# Antibody substitutions against a bacterial HicA family toxin

Target, a type II toxin-antitoxin system HicA family toxin: MSKFDKLVKRILDGQSISYKEAETLLKKMGFDLRIRGSHHVFSKPDHERNVSLKIRNQLLSYQIRLLQEVLKDHGY

Starting Fv: VH: QVQLVQSGAEVKKPGASVKVSCKASGYTFTHHYIHWVRQAPGQGLEWMGWIRIYNGKTNYAQKVQGRVTMTADTSTSTAYMDLRSLRSDDTAVYYCARMLPNSGMDVWGQGTTVTVSS VL: DIVMTQTPLSLSVTPGQPASISCKSSQSLVFGTNNTYLYWYLQKPGQPPQLLIYEVSNRASGVPDRFSGSGSGTDFTLKISRVEAEDVGIYYCMQTFGYPRTFGQGTKVEIK

Here is the predicted structure of the unmutated complex.
């Protein structure tokens, strides 16, 4: 499995990931990053939900659930 | 083989409603959006809206807002478009198409002709 | 609404000759640094539209390499290097940058 595929599996299984891993994933999925204070906001025009994250070694569970929805929106 | 199969042609009077179905096969229905696009006789393509299948969220074109409802039944892998208060300028072929972000509408249904006349 | 303007609206081409279709958007379709939300479809006579090109220049699965897309910002071009009989139909550009999603008026391509 590719590094990307392993990361997708970890997220879908509900395992936490770091901010850096999330940034890499989202950029590979076509999101663009805009920094607003302490919040890193990822968006793209053909996806209705922005993903707002803070830098963390481990993302919070609600953020993992948000990433799961984003993955489902992209056919994972 | 990925396929979208639509319901048959409809003839309606002004003021009536029509409900067009779009049955998906050959892929995981909940993983894509379903878009609806219509084409009046001799005219171009007009986007009507989409539904995100896994949670039912919708986005409608302003021109049909308030008259359209898009739904899906995941147990039958079927999307629906209900258009109410029909007018003669709703006469068109109605298409469903699947789509993912960063992709185009890569599979289309065969189209459903809806004719609105008195 | 983002207006998509195609030129020409009709094109008659000798078999084997190139064709070029222009699509202009009323505003930029670029988001961030990498993504441009412009698509091309072909509607052959009596058929639903079929995807040709996604995000400016990427050919959809099964689309011959005689089809190519290019452009940036607001100006986009679809080229057919050698038109064949099966390429007859109406070509549409489309944007997904904004709502509503909008198509160009279409360009009818015929063989003369």
């Amino acid at each position: 499995m590719s590094k990307f595929d392993k990361l997708v599996k970890r997220i879908l299984d509900g395992q936490s990931i770091s901010y850096k891993e999330a940034e890499t994933l989202l950029k590979k999925m076509g999101f663009d990053l805009r920094i607003r204070g302490s919040h890193h906001v990822f968006s793209k025009p053909d996806h209705e939900r922005n993903v707002s994250l803070k830098i963390r070694n481990q993302l919070l569970s609600y953020q993992i659930r948000l990433l799961q929805e984003v993955l489902k929106d992209h056919g994972y | 083989q990925v396929q979208l199969v639509q319901s048959g042609a409809e003839v309606k009077k002004p003021g009536a409603s029509v409900k067009v179905s779009c049955k998906a096969s050959g892929y995981t229905f909940t993983h894509h959006y379903i878009h609806w696009v219509r084409q009046a006789p001799g005219q171009g393509l007009e986007w009507m809206g989409w539904i995100r299948i896994y949670n039912g969220k919708t986005n409608y074109a302003q021109k049909v807002q308030g008259r359209v409802t898009m739904t899906a039944d995941t147990s039958t892998s079927t999307a629906y478009m209900d258009l109410r208060s029909l007018r003669s300028d709703d006469t068109a072929v109605y298409y469903c198409a699947r789509m993912l972000p960063n992709s185009g509408m890569d599979v289309w249904g065969q189209g459903t002709t809806v004719t609105v006349s008195s | 609404d983002i207006v998509m303007t195609q030129t020409p609206l009709s094109l008659s081409v000798t078999p084997g000759q190139p064709a070029s279709i222009s699509c202009k958007s009323s505003q930029s379709l670029v988001f961030g640094t990498n993504n441009t939300y412009l698509y091309w479809y072909l509607q052959k006579p009596g058929q639903p539209p079929q995807l040709l090109i996604y995000e400016v220049s990427n050919r959809a699965s099964g689309v011959p390499d005689r089809f190519s897309g290019s452009g940036s910002g607001t100006d986009f071009t679809l080229k057919i290097s050698r038109v064949e009989a099966e390429d007859v139909g109406i070509y549409y550009c489309m944007q997904t940058f904004g709502y509503p999603r909008t198509f160009g008026q279409g360009t009818k391509v015929e063989i003369k």

The site centered on a target loop running from K44 to R49, which presented P45 and the acidic D46 and E48. Target strand residues D32 and S43 also took part, as did helical E69, K72, D73 and H74 and the following G75. At the start, the light chain covered the area around target P45, while the heavy chain mainly engaged E48 and the end of the helix.

All structures and binding outcomes here came from prediction, and none was measured. Numbering is sequential along each chain, and "the parent" means the best design at that point.

## CDR-H1, CDR-H3 and the light-chain loops

The first mutant combined heavy-chain Y33P with light-chain F31T and scored far below the parent. Heavy-chain Y33 in CDR-H1 had hydrogen-bonded to target E48, while light-chain F31 in CDR-L1 had lain across target D32, S43, K44 and P45. The mutant could not be placed reliably, and losing either aromatic ring could have been responsible.

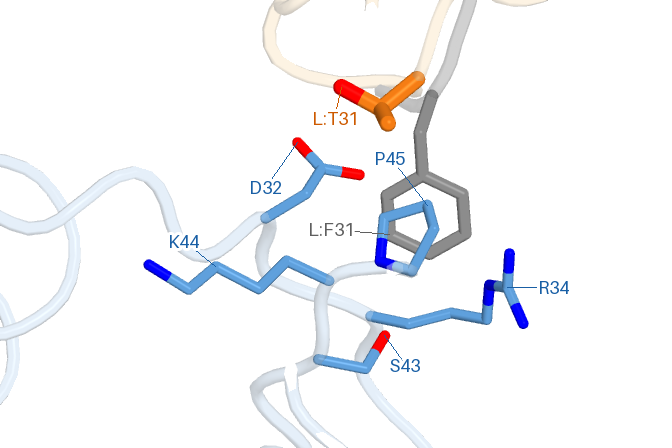
Light-chain F31T is overlaid on the parent's pose near target D32, S43, K44 and P45, with the old side chain gray, the new one orange and target residues blue. Here and below, any dashes link polar atoms that lie close in one sampled model; the text follows the consensus of the predictions, so the two can differ.

Heavy-chain L100R with light-chain N34G scored above the parent, and both were carried forward. The CDR-H3 arginine rested against target H74 and G75 as leucine had, and light-chain position 34 made no consistent contact either way. Heavy-chain Y33 moved its hydrogen bond to the backbone of target E48, and heavy-chain H31 reached K72. These shifts did not clearly explain the gain.

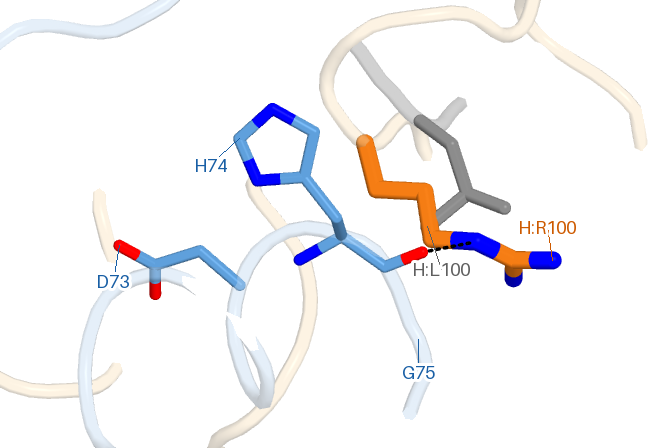
Heavy-chain L100R is shown beside target D73, H74 and G75.

## CDR-L3 and its neighbors around target P45 and D46

Light-chain T96N and F97W together scored far below the new parent. Both original CDR-L3 residues had only grazed target P45, with T96 also brushing target D46, and the mutant gave no dependable pose. Tryptophan may have crowded the loop, but its effect was not isolated.

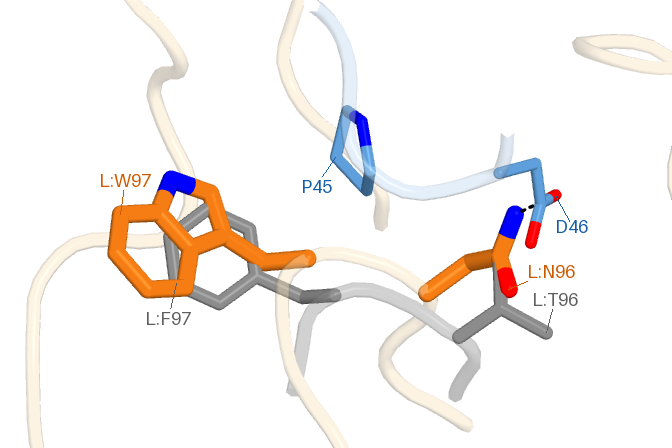
Light-chain T96N and F97W appear with target P45 and D46.

Pairing light-chain F31R with F97V also produced a mutant that scored far below the parent. It replaced both the ring spanning target D32, S43, K44 and P45 and the ring skimming P45, and no convincing complex emerged.

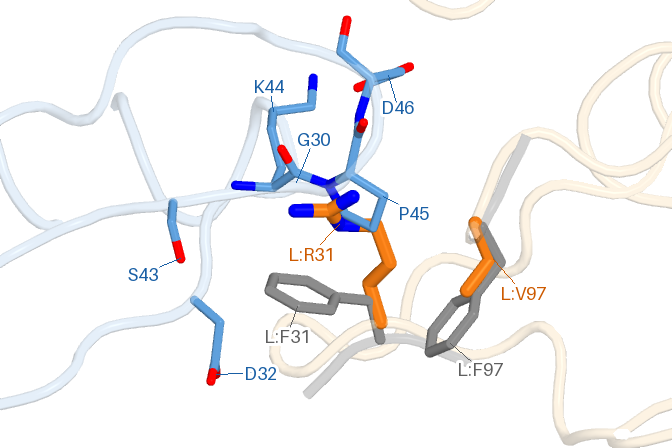
Light-chain F31R and F97V are overlaid on the parent's pose near target D32 and S43 through D46.

Heavy-chain Y33R plus light-chain T96I scored below the parent. The arginine traded tyrosine's hold on target E48 for salt bridges to D46 and D73 and a hydrogen bond to the D46 backbone. Isoleucine met target D46 more fully than threonine had, but heavy-chain W50 lost E48. The new charge pairs perhaps failed to repay the loosened grip on E48.

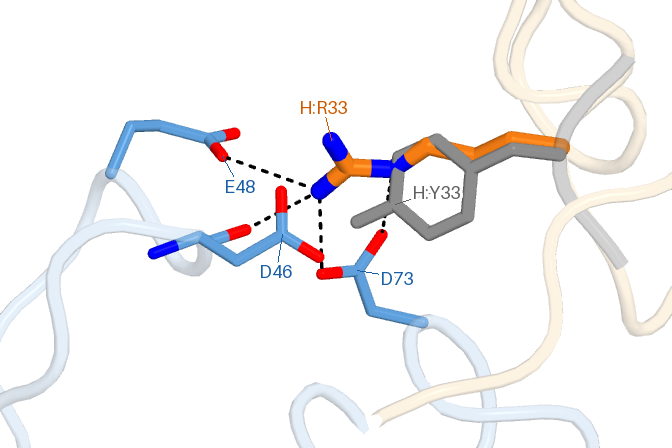
Heavy-chain Y33R is shown with target D46, E48 and D73, with the parent overlaid on the mutant's pose.

On its own, light-chain F31R scored far below the parent. Again there was no reliable pose. Although target D32 offered an opposite charge, the surface from S43 to P45 apparently suited a flat ring better than a flexible cation.

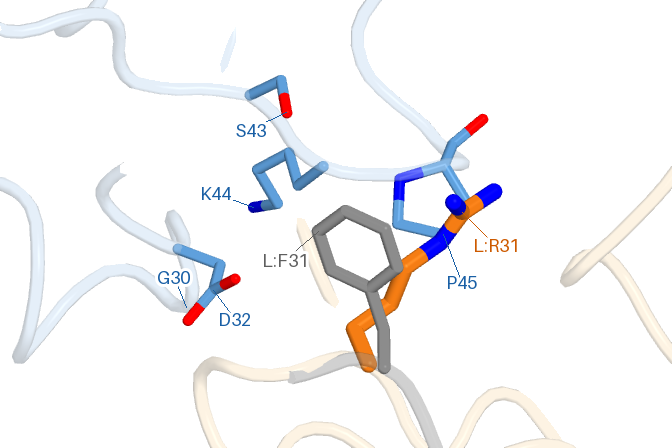
Light-chain F31R is overlaid on the parent's pose beside target D32, S43, K44 and P45.

Light-chain F97V alone scored above the parent and was kept, pointing to F31R as the problem in their pairing. Valine, like phenylalanine, only brushed target P45. Heavy-chain M99 gained contact with target D46, and heavy-chain P101 with D73. Heavy-chain N102 exchanged hydrogen bonds to target M29, K44 and D46 for one to the H74 backbone. The smaller side chain may have let CDR-H3 settle differently.

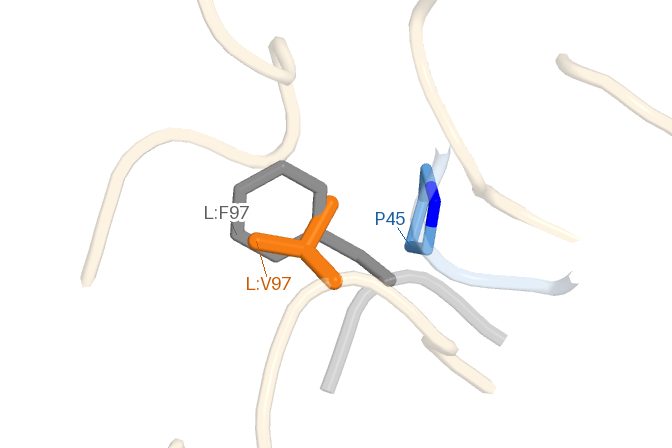
Light-chain F97V is shown next to target P45.

## CDR-L1 at the strands and CDR-H3 at the helix end

With light-chain G32Y and R101G, the mutant scored far below the parent. Light-chain G32 had just reached target D32, whereas light-chain R101 in CDR-L3 had formed a salt bridge to D46 and a hydrogen bond to the P45 backbone. The pose became uncertain, plausibly through the lost charge pair, added bulk in CDR-L1, or both.

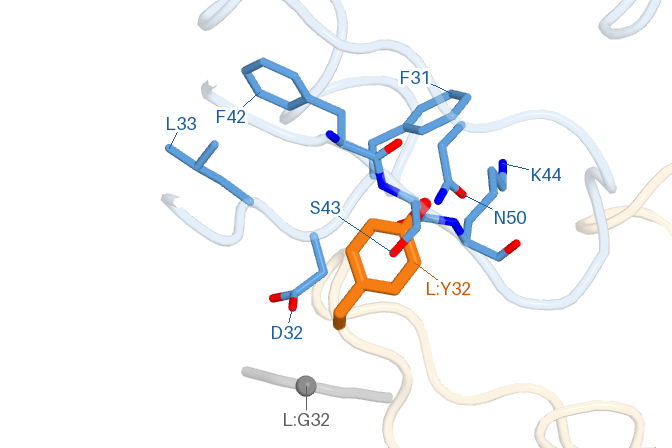
Light-chain G32Y is overlaid on the parent's pose near target D32, L33, F42 and S43.

Heavy-chain M99K and light-chain F31W scored above the parent, and both were retained. In CDR-H3, lysine turned methionine's simple contact with target D46 into a salt bridge. Tryptophan gave up target D32 but still covered S43, K44 and P45, adding hydrogen bonds to the side chain and backbone of S43. Its ring NH supplied a donor that phenylalanine lacked. Both substitutions made chemical sense, though neither was tested alone.

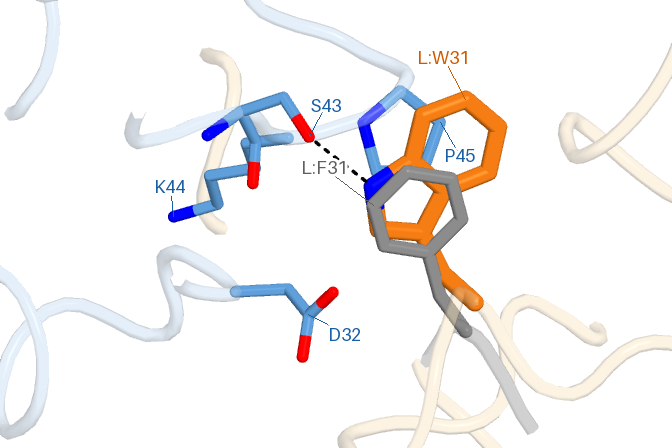
Light-chain F31W appears with target D32, S43, K44 and P45.

The heavy-chain pair N55Q and R100Q scored far below this parent. In CDR-H2, N55 had hydrogen-bonded to target E48, while the longer glutamine merely skimmed E69. Heavy-chain R100 had leaned on target G75, and its replacement only grazed D73 through G75. Heavy-chain N102 also switched from target H74 to K44, so several losses could have contributed.

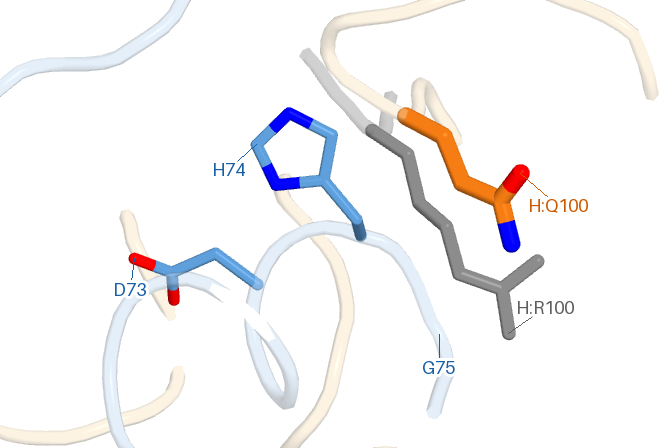
Heavy-chain R100Q is shown with target D73, H74 and G75.

A single substitution, light-chain G34Y, scored far below the parent. Glycine had made marginal contact with target D32, and tyrosine made none that persisted. Nearby, light-chain T33 lost its hydrogen bonds to target D32, and light-chain W31 lost its bond to the S43 side chain. A bulky residue here probably disturbed the shape of CDR-L1.

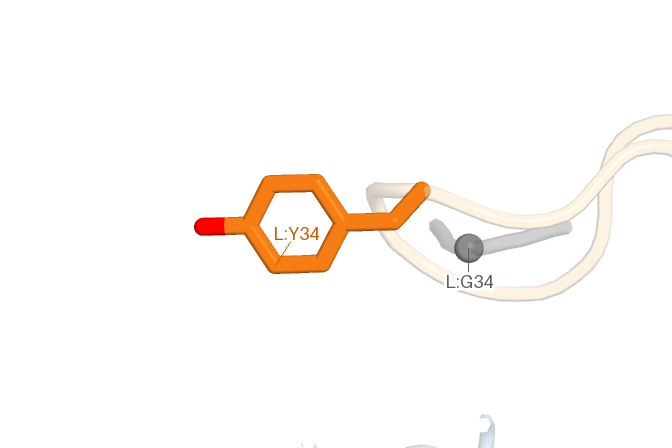
Light-chain G34Y is shown with no target residue close enough to draw.

Combining heavy-chain N102T and light-chain Y39N left the mutant scoring far below the parent. The original asparagine had hydrogen-bonded to the backbone of target H74, and the tyrosine to D46. The shorter replacements may have reached neither, but no trustworthy pose was available to check.

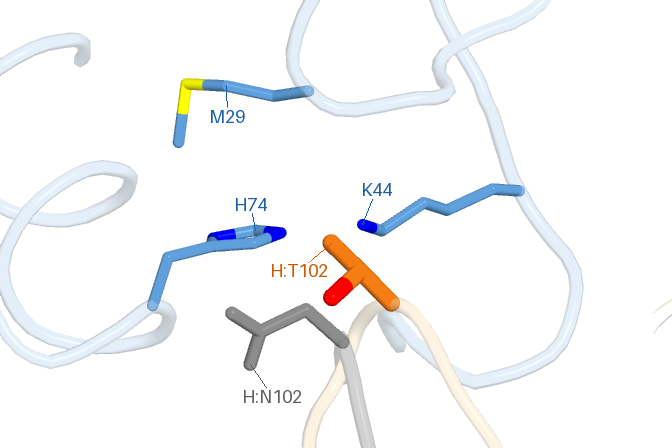
Heavy-chain N102T appears with target M29, K44 and H74.

## CDR-H2 and the loops facing the acidic patch

Heavy-chain Y54K scored below the parent. The CDR-H2 tyrosine had rested on target E69, whereas lysine formed a salt bridge with D73. Meanwhile, heavy-chain H31 lost target K72, and light-chain T33 and Y39 lost hydrogen bonds to target D32 and D46, respectively. The added charge pair seemed to come at the expense of the wider fit.

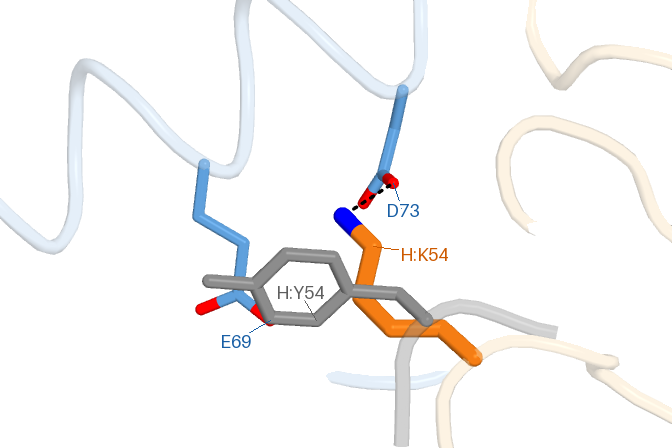
Heavy-chain Y54K is shown beside target E69 and D73.

The heavy-chain R52Y mutant likewise scored below the parent. Arginine had formed salt bridges with target E48, E69 and D73, linking loop and helix. Tyrosine touched and hydrogen-bonded to D73 only, and some light-chain hydrogen bonds disappeared too. A neutral hydroxyl was probably only a partial substitute for a positive charge among these acids.

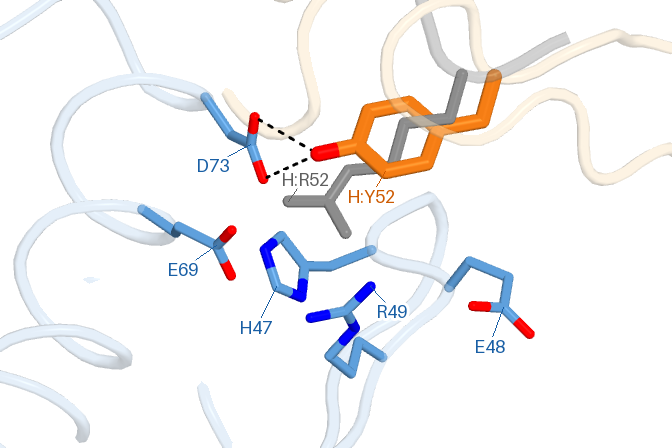
Heavy-chain R52Y appears with target E48, R49, E69 and D73.

Together, heavy-chain Y54H and light-chain T96W scored below the parent. Histidine preserved the contact with target E69, while tryptophan stayed against D46 but lost the hydrogen bond that threonine made in this parent. Heavy-chain N55 lost its bond to target E48, and heavy-chain N102 reverted from H74 to its earlier partners. Either substitution could have driven these changes.

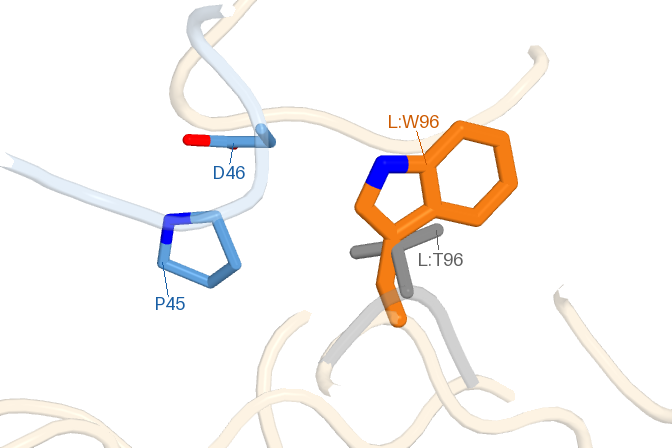
Light-chain T96W is shown next to target P45 and D46.

Heavy-chain N102P scored far below the parent. Asparagine had sat against target H74 and bonded to its backbone, but proline only brushed D46. Neighboring heavy-chain P101 lost target H47 and D73. Proline offered no hydrogen-bond donor and may also have forced CDR-H3 into a less suitable shape.

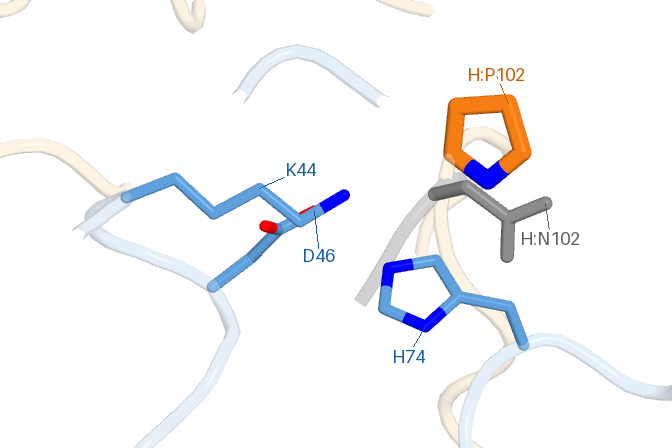
Heavy-chain N102P appears with target K44, D46 and H74.

With heavy-chain R52I, the design scored far below the parent. Isoleucine still touched target E48, but the salt bridges were gone, along with contacts from heavy-chain Y33 and N55 to E48 and from heavy-chain Y54 to E69. Unlike tyrosine, it could not even hydrogen-bond to the acids, which may explain the larger drop.

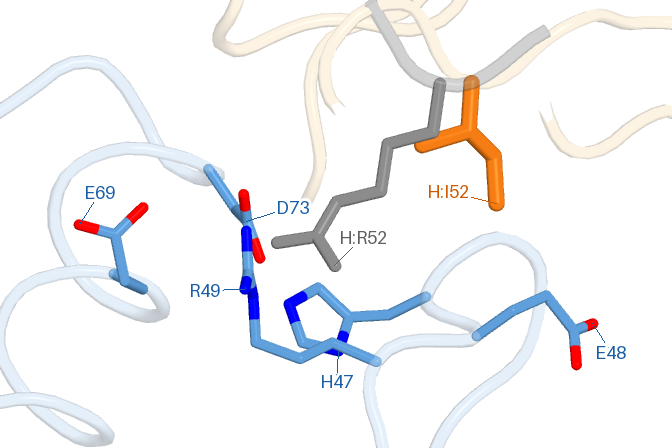
Heavy-chain R52I is shown with target H47, E48, R49, E69 and D73.

## The whole interface

The best design carried heavy-chain M99K and L100R with light-chain F31W, N34G and F97V. It scored far above the start and had a confidently predicted interface.

Final Fv: VH: QVQLVQSGAEVKKPGASVKVSCKASGYTFTHHYIHWVRQAPGQGLEWMGWIRIYNGKTNYAQKVQGRVTMTADTSTSTAYMDLRSLRSDDTAVYYCARKRPNSGMDVWGQGTTVTVSS VL: DIVMTQTPLSLSVTPGQPASISCKSSQSLVWGTGNTYLYWYLQKPGQPPQLLIYEVSNRASGVPDRFSGSGSGTDFTLKISRVEAEDVGIYYCMQTVGYPRTFGQGTKVEIK

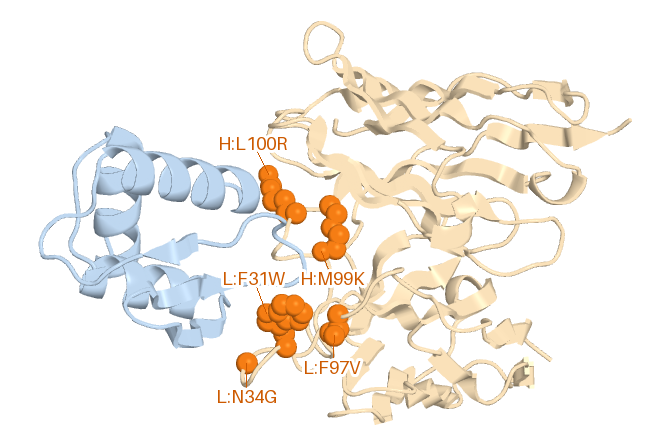
The final complex is shown with the target pale blue, the binder pale orange and side chains that differ from the start as orange spheres.

The predictions favored positive charge at specific positions: heavy-chain R52 among target E48, E69 and D73, and heavy-chain K99 and light-chain R101 beside target D46. They also favored an aromatic ring at light-chain 31 over target S43 through P45, and an asparagine at heavy-chain 102 that could reach the target H74 backbone. In the preferred design, heavy-chain Y33, W50 and N55 surrounded target E48, heavy-chain Y54 covered E69, and the hydroxyls of light-chain Y39 and T96 bonded to D46. Several of these preferences rested only on paired substitutions or modelled contacts.

At the margins, the predictions favored small residues, with glycine at light-chain 34 and valine at light-chain 97. They argued against bulk at those positions, a neutral residue at heavy-chain 52, and proline at heavy-chain 102. They also argued against adding positive charge wherever an acid was nearby: every mutant that replaced the ring at light-chain 31, heavy-chain 33 or heavy-chain 54 with a cation scored below its parent, even when new salt bridges formed.